Antibody design against the molybdopterin synthase sulfur carrier subunit

The antibody Fv covered a patch of beta strands and neighbouring loops on the molybdopterin synthase sulfur carrier subunit from Pirellulaceae. This surface mixed exposed hydrophobic side chains with acidic residues, an arginine and accessible backbone. All structures and binding outcomes described here were computed, and none was measured in the laboratory.

Target sequence: MKFNVLLFAGLRDAAGSDSIDVELTQPIVAGDLIQAIAVALPQAESLVRHSRLAIDGTYINSDGNVETSSAEFALIPPVSGG

Starting antibody: VH: QVQLQESGPGLVKPSETLSLTCTVSGFSITSYSGHWVRQAPGKGLEWLGVIYRSGRTNYNTPFTSRLTISVDTSKNQFSLKLSSVTAADTAVYYCARDDEFAMDHWGQGTLVTVSS VL: EIVLTQSPDFQSVTPKEKVTITCRASQSIHEELHWYQQKPDQSPKLLIKHASALESGIPSRFSGSGSGTDFTLTINSLEAEDAATYYCQQGESLPWTFGQGTKLEIK

Structure prediction before any mutation:
């Protein structure tokens, strides 16, 4: 199952792209997506692991089931204090 | 320079379809999600819906049967259609883009009046 | 859906005073709270995203704080051009919702 995950801020800068592709096999939880991105983007591993996944505009917990890749996946990094 | 501009008829008859277009410049609609938000005269802001970079949409619950948001990537535009309008749909309609789920740029807004 | 309640609804303020506006969410939204300023007959303008990150070009007299359910917008040393209605918006889950607004007027 192939996922296109939208990247923002420092994640986008680190990837040099607005998104990243990862491939996973069911069963999948949100944490598995985050782990796959961390592996695919080692220069930003810490930032990836502190980021939150959203599906179709709603954040999900890392143990939340991911049943489909037919949604908008976004990984949103934490905001550093100003 | 990032800009969004709403366009469409300012007067719509009851029961007809309200149709608006958001023309964007300074960014590609394929790189950001686009939103529609409205504000009835003297009232607060009401989020209507989103079109994602993928072309998928989500609508606020009261509008799921009447609202369509669409995109024309060749014109760098996204659009709103609201069917079966009533006087309660009289509002200023804004288009906006989001970045990280905050709407960082807004159009100027356009007043749509629903009147006989 | 997540309800945002702002306080106060209205405040008449004197220039150079410190102004505090609060936003309370009906459930935890973590840091996913954004603040907008809307001047009369203008579109909303993003001031602060993710509770505390000041947007580029926004004066440093504006600041935000909070997490979970309780959030604050602060205007340190109010200026006349800050007379506006202020809205909070949550981005934690759809549908996105706004607070009812806080109108600031100059005495």
């Amino acid at each position: 199952m192939k996922f296109n995950v939208l990247l923002f801020a420092g994640l986008r800068d680190a990837a040099g792209s607005d998104s990243i592709d990862v491939e996973l096999t069911q069963p999948i939880v949100a944490g598995d997506l985050i782990q796959a991105i961390a592996v695919a983007l080692p220069q930003a591993e810490s930032l990836v692991r502190h980021s939150r996944l959203a599906i179709d505009g709603t954040y999900i917990n890392s143990d939340g089931n991911v049943e489909t890749s037919s949604a908008e996946f976004a990984l949103i990094p934490p905001v550093s204090g100003g | 320079q990032v800009q969004l501009q709403e366009s469409g008829p300012g007067l719509v008859k009851p029961s007809e379809t309200l149709s608006l277009t958001c023309t964007v410049s300074g960014f590609s609609i394929t790189s950001y999600s686009g939103h529609w938000v409205r504000q009835a005269p003297g009232k607060g802001l009401e989020w209507l819906g989103v079109i994602y970079r993928s072309g998928r949409t989500n609508y606020n619950t009261p509008f799921t049967s009447r609202l369509t948001i669409s995109v024309d990537t060749s014109k760098n535009q996204f659009s709103l259609k609201l069917s079966s309008v009533t006087a309660a749909d009289t509002a200023v309609y804004y288009c906006a883009r989001d970045d990280e789920f905050a709407m960082d740029h807004w159009g100027q807004g356009t007043l749509v009046t629903v009147s006989s | 859906e997540i309800v945002l309640t702002q306080s106060p609804d209205f405040q008449s303020v004197t220039p150079k005073e410190k102004v505090t506006i609060t936003c309370r969410a009906s459930q935890s939204i973590h840091e996913e709270l954004h603040w907008y300023q809307q001047k009369p007959d203008q579109s909303p303008k993003l001031l602060i995203k993710h509770a505390s990150a000041l947007e580029s070009g926004i004066p440093s007299r504006f600041s935000g704080s909070g997490s979970g359910t309780d959030f604050t917008l602060t205007i340190n040393s109010l200026e006349a051009e800050d007379a506006a209605t202020y809205y909070c918006q949550q981005g934690e889950s759809l549908p996105w919702t706004f607070g009812q607004g806080t109108k600031l007027e100059i005495k």

Antibody residues are marked HC (heavy chain) or LC (light chain) and numbered sequentially along each chain, while unmarked residues belong to the target. In the starting model, HC CDR2 faced Asp56 and Glu72, and HC CDR3 lay over Phe8, Ala54 and Ile76. LC CDR3 met Arg52, Thr58 and Tyr59, and LC CDR2 reached Val79. Each mutant was built from, and compared with, the best design so far, called the template.

1. Under the LC L94T substitution, interaction with the target was predicted to be favoured. The leucine in CDR3 had hydrogen bonded to Thr58 through its backbone alone. Threonine kept that bond, added a side-chain bond to Thr58 and settled against Gly57. Nearby, LC Trp96 gained a hydrogen bond to the Gly57 backbone, while LC Ser93 lost its packing against Thr58. A small polar side chain seemed to suit this loop, and the mutant became the template.

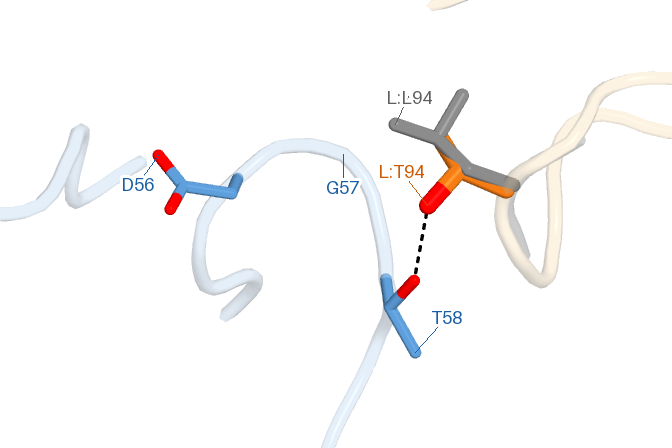
LC L94T is shown with the old side chain in gray, the new one in orange, and target Asp56, Gly57 and Thr58 in blue. Here and below, any dashes link polar atoms that lie close in one sampled model; the text counts only contacts that most of the models share.

2. With HC E100Y, predicted binding went down. Tyrosine lay against Phe8 and Ile76 as the CDR3 glutamate had, and LC Trp96 lost its bond to the Gly57 backbone. Although those neighbours were hydrophobic, the ring found no new partner, and its bulk may have shifted the fit. The substitution was dropped.

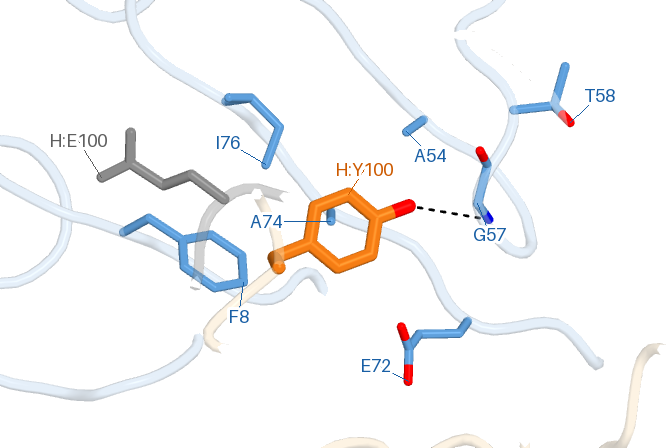
HC E100Y is shown with target residues including Phe8, Ala54 and Ile76.

3. When HC Y52P was made, binding was expected to be comparable. The CDR2 tyrosine had rested against Asp56 and Glu72 and hydrogen bonded to the Asp56 backbone, whereas proline kept only the Glu72 contact. HC Ser54 gained packing against Glu72, and LC Trp96 lost its bond to Gly57. Tolerance of these losses suggested that the tyrosine's hydrogen bond brought little net benefit. The template was unchanged.

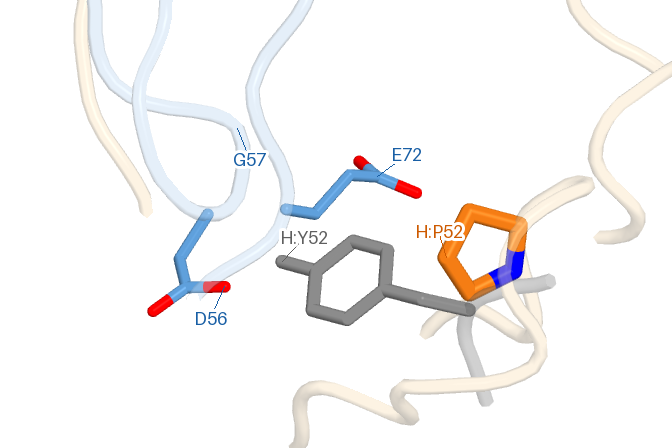
HC Y52P is shown with target Asp56, Gly57 and Glu72.

4. The next substitution was HC N58K, and the computed outcome for binding was an improvement. Both asparagine and lysine only grazed Asp56 from CDR2, so direct contacts did not explain the gain. Longer-range attraction between the new positive charge and that aspartate was one possibility. The lysine was carried forward.

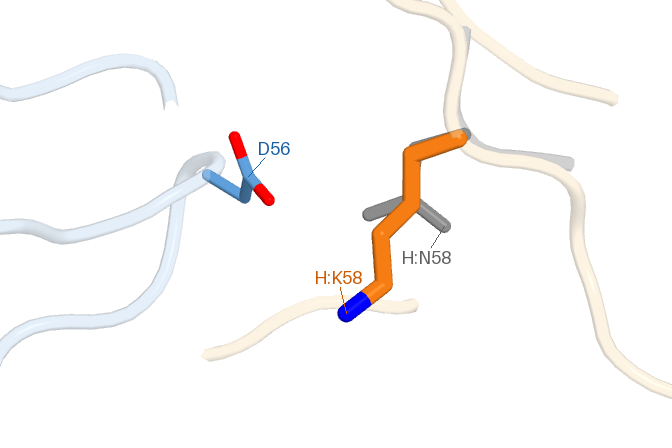
HC N58K is shown with target Asp56.

5. Carrying LC E92L, the modelled complex appeared far less stable than the template. The CDR3 glutamate had formed a salt bridge with Arg52, packed against Tyr59 and shared a backbone-to-backbone hydrogen bond with it. The mutant could not be placed reliably on the target, so its contacts were unknown. Leucine's inability to pair with the arginine was a plausible cause, and the glutamate stayed.

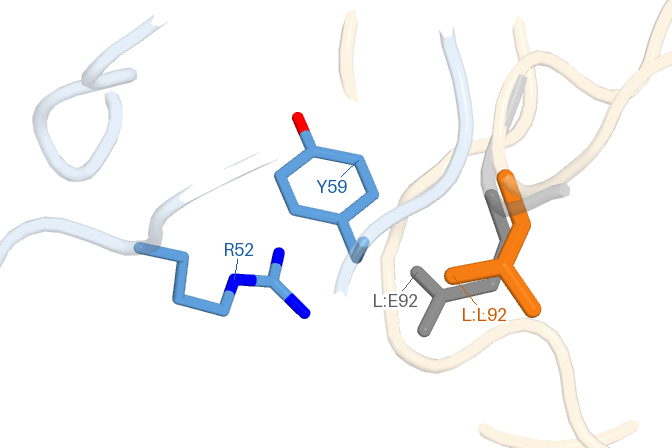
LC E92L is shown with target Arg52 and Tyr59.

6. Relative to the template, HC R56H was predicted to bind worse. Histidine preserved the CDR2 arginine's hydrogen bond to the Ser70 backbone and its packing against Ser70 and Ala71, but lost the salt bridge with Asp56. HC Ser33 and the HC Arg53 backbone gained hydrogen bonds to Glu72, which apparently could not compensate for a shorter, mostly neutral side chain. The arginine was retained.

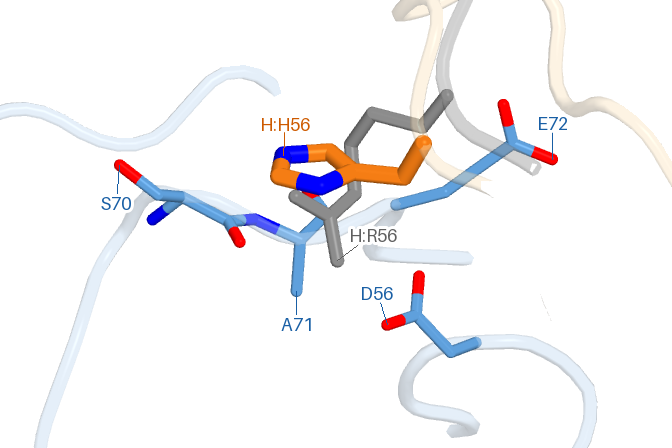
HC R56H is shown with target Asp56, Ser70, Ala71 and Glu72.

7. Under HC Y52F, the modelled interaction was favoured. Removing the hydroxyl ended the hydrogen bonding to the backbone of Asp56 and Gly57, but the ring still lay against Asp56 and Glu72 and now against Gly57 too. HC Lys58 closed on Asp56, LC Trp96 packed against Gly57, and the HC Ser54 backbone bonded to Glu72. The plain ring probably allowed closer seating without the cost of stripping water from a hydroxyl. This mutant became the template.

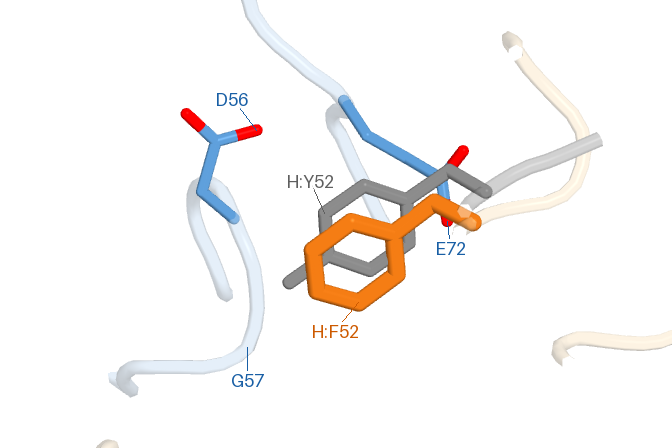
HC Y52F is shown with target Asp56, Gly57 and Glu72.

8. With HC E100W, computed binding went down sharply. The glutamate packed only against Phe8 in this template, while tryptophan also reached Ala9, Ile76 and Pro77. Elsewhere, however, packing was lost between HC Arg56 and Ser70, HC Lys58 and Asp56, and LC Trp96 and Gly57. As with tyrosine, a large ring here may have levered other loops away from the target. The substitution was not kept.

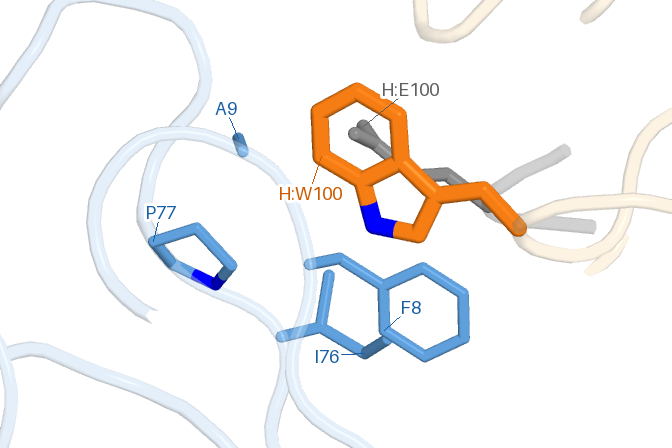
HC E100W is shown with target Phe8, Ala9, Ile76 and Pro77.

9. When HC M103F and LC T94L were made together, binding was expected to be better. Neither methionine nor phenylalanine at HC 103, in CDR3, made lasting contact with the target. The restored LC Leu94 kept the Gly57 packing and the backbone bond to Thr58 but gave up threonine's side-chain bond. HC Phe52 also lost contact with Gly57, and HC Ser54 its hydrogen bonding to Glu72. These contacts did not account for the gain. The new phenylalanine might have steadied HC CDR3 from within the antibody, but neither substitution could be credited separately. Both entered the template.

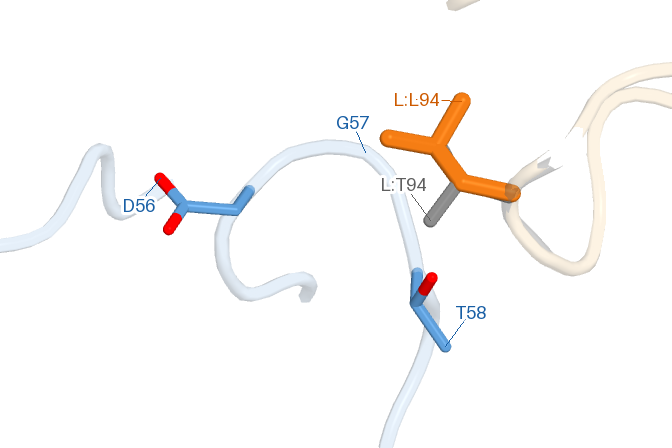
LC T94L is shown with target Asp56, Gly57 and Thr58.

10. The antibody next received HC R56Y, and the predicted outcome for binding was a decline. Tyrosine leaned against Asp56 but reproduced neither the arginine's salt bridge to it nor the contacts with Ser70 and Ala71. Together with the histidine result, this pointed to a need for a long, positively charged side chain. The template stood.

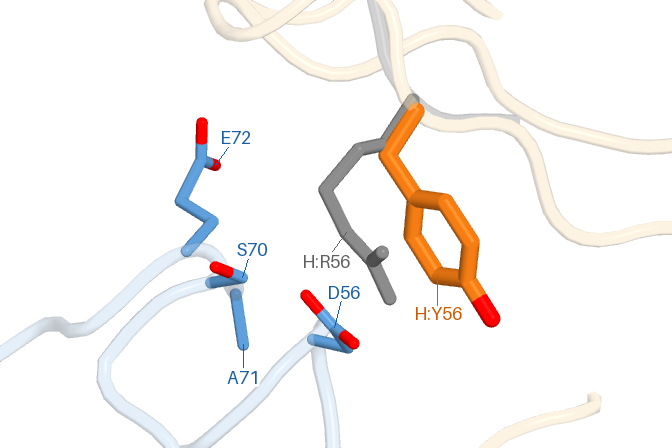
HC R56Y is shown with target Asp56, Ser70, Ala71 and Glu72.

11. Carrying HC R53Y, the computed complex appeared less stable than the template. Like the CDR2 arginine, tyrosine hydrogen bonded to Asn4 and lay against Leu6, but the backbone hydrogen bond to Glu72 gave way to simple packing. Losing that bond, or the positive charge near an acidic residue, may have been responsible. The arginine stayed.

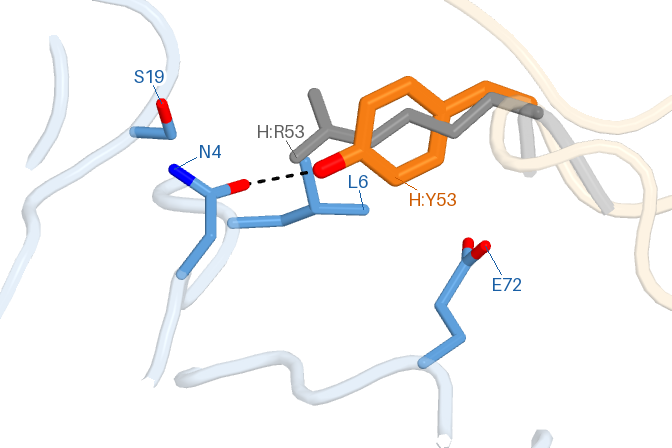
HC R53Y is shown with target Asn4, Leu6, Ser19 and Glu72.

12. Relative to the current template, a repeat of LC E92L was predicted to bind far worse. This time the model showed leucine keeping both the backbone bond and the packing with Tyr59. The salt bridge to Arg52 was gone, as was the hydrogen bond from LC His30 to the same arginine. The glutamate's value therefore seemed to lie in its charge pairing, and the mutant was discarded.

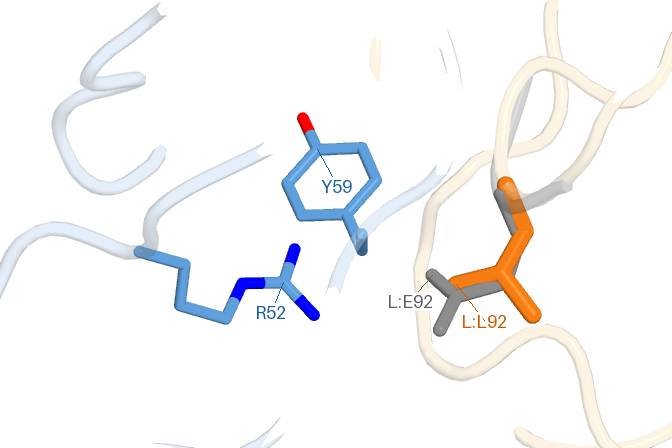
LC E92L is shown with target Arg52 and Tyr59.

13. Under HC R56Y combined with LC S93V, the modelled interaction was disfavoured. Tyrosine lost the arginine's salt bridge and its Ser70 and Ala71 contacts, and only brushed Asp56. Valine packed against Thr58, where serine had scarcely reached Gly57 and Thr58. Because HC R56Y alone had also fared worse, it probably drove the decline, and the valine did not rescue it. Neither was kept.

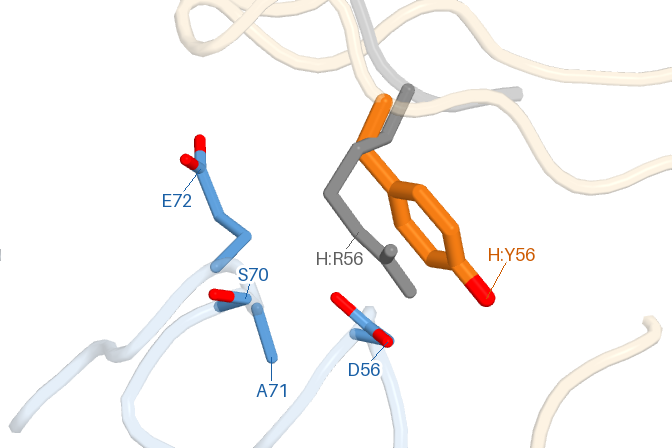
HC R56Y is shown with target Asp56, Ser70, Ala71 and Glu72.

14. With HC F101Y, predicted binding stayed about level. Either CDR3 ring sat against Ala54, Gly57, Tyr59 and Ile76, and in the mutant HC Phe52 regained contact with Gly57. This largely hydrophobic patch appeared to accommodate the hydroxyl without rewarding it. The template kept phenylalanine.

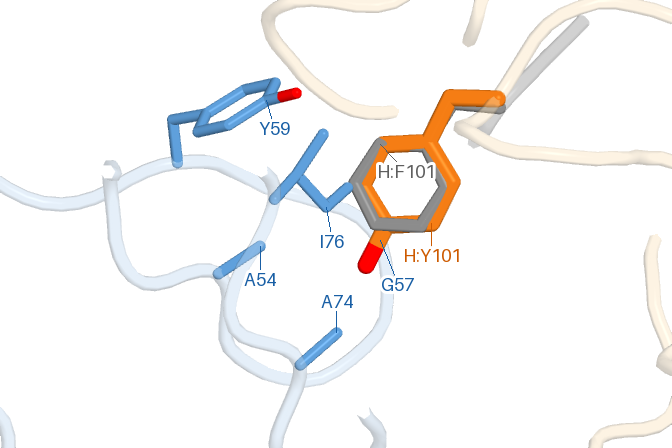
HC F101Y is shown with target Ala54, Gly57, Tyr59, Ala74 and Ile76.

15. When LC S52M was made, binding was expected to be comparable. The CDR2 serine lay at the rim of the interface, just within reach of Val79. Methionine extended toward Gly81 and Gly82 as well, but all these contacts were faint, perhaps because the target's glycine tail offered little to pack against. The template was unchanged.

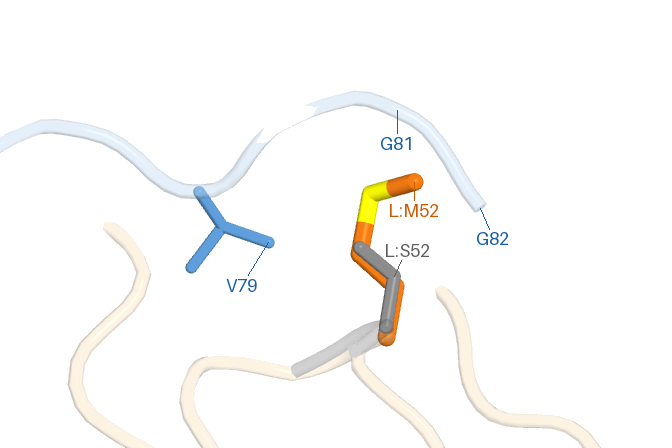
LC S52M is shown with target Val79, Gly81 and Gly82.

16. Another substitution was made there, LC S52A, and the computed outcome was essentially no change in binding. Alanine exchanged the marginal contact with Val79 for equally marginal ones with Gly81 and Gly82. Neither size nor the hydroxyl seemed to matter much at this position, and serine remained.

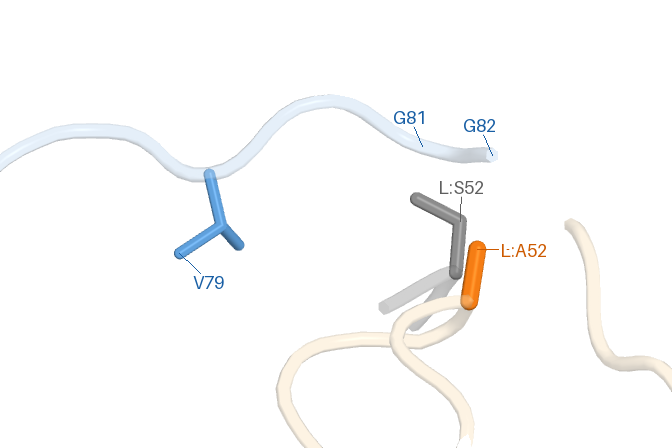
LC S52A is shown with target Val79, Gly81 and Gly82.

17. Carrying LC L94Y, the modelled complex appeared far less stable than the template. Tyrosine preserved the backbone bond to Thr58 but lost leucine's packing against Gly57. That loss alone hardly explained so large a decline, although the ring may have been too bulky for a site that accepted threonine and leucine. The leucine was retained.

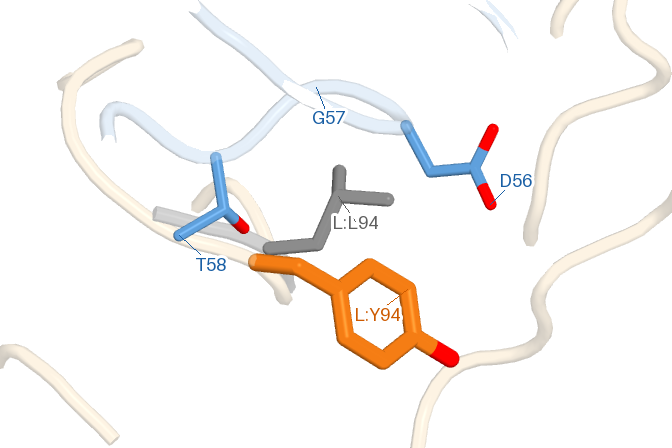
LC L94Y is shown with target Asp56, Gly57 and Thr58.

The best design overall was mutant 9, which differed from the start by HC Y52F, N58K and M103F, with LC 94 back at leucine. It was predicted to bind far better than the starting antibody, and its interface was modelled with confidence.

Final antibody: VH: QVQLQESGPGLVKPSETLSLTCTVSGFSITSYSGHWVRQAPGKGLEWLGVIFRSGRTKYNTPFTSRLTISVDTSKNQFSLKLSSVTAADTAVYYCARDDEFAFDHWGQGTLVTVSS VL: EIVLTQSPDFQSVTPKEKVTITCRASQSIHEELHWYQQKPDQSPKLLIKHASALESGIPSRFSGSGSGTDFTLTINSLEAEDAATYYCQQGESLPWTFGQGTKLEIK

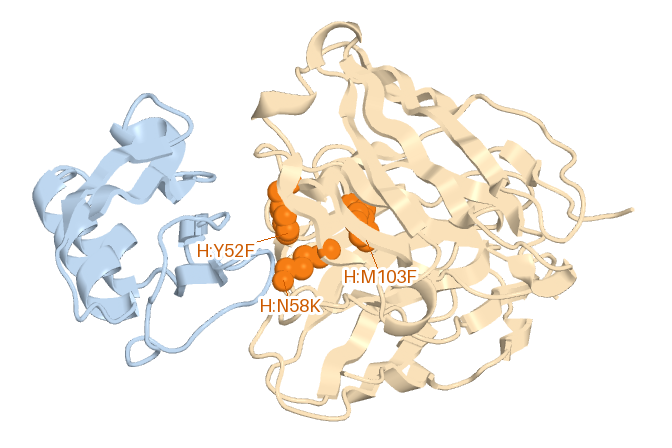
The final complex is shown with the target in pale blue, the antibody in pale orange, and the side chains that differ from the start as orange spheres.

For this target, the predictions favoured matched charges around a hydrophobic centre. They called for glutamate at LC 92 opposite Arg52, arginine at HC 56 and lysine at HC 58 near Asp56, and arginine at HC 53 beside Asn4, Leu6 and Glu72. Either phenylalanine or tyrosine at HC 101 covered the patch around Ala54, Tyr59 and Ile76, whereas phenylalanine was preferred at HC 52. Threonine or leucine at LC 94, alongside LC Trp96, fitted the loop at Gly57 and Thr58. Phenylalanine at HC 103 was supported only as part of a pair, and LC 52 offered no gain with the residues tried. The predictions argued against giving up either salt bridge, replacing HC Arg53 with tyrosine, or placing large aromatic rings at LC 94 or HC 100, even when a ring added local contacts.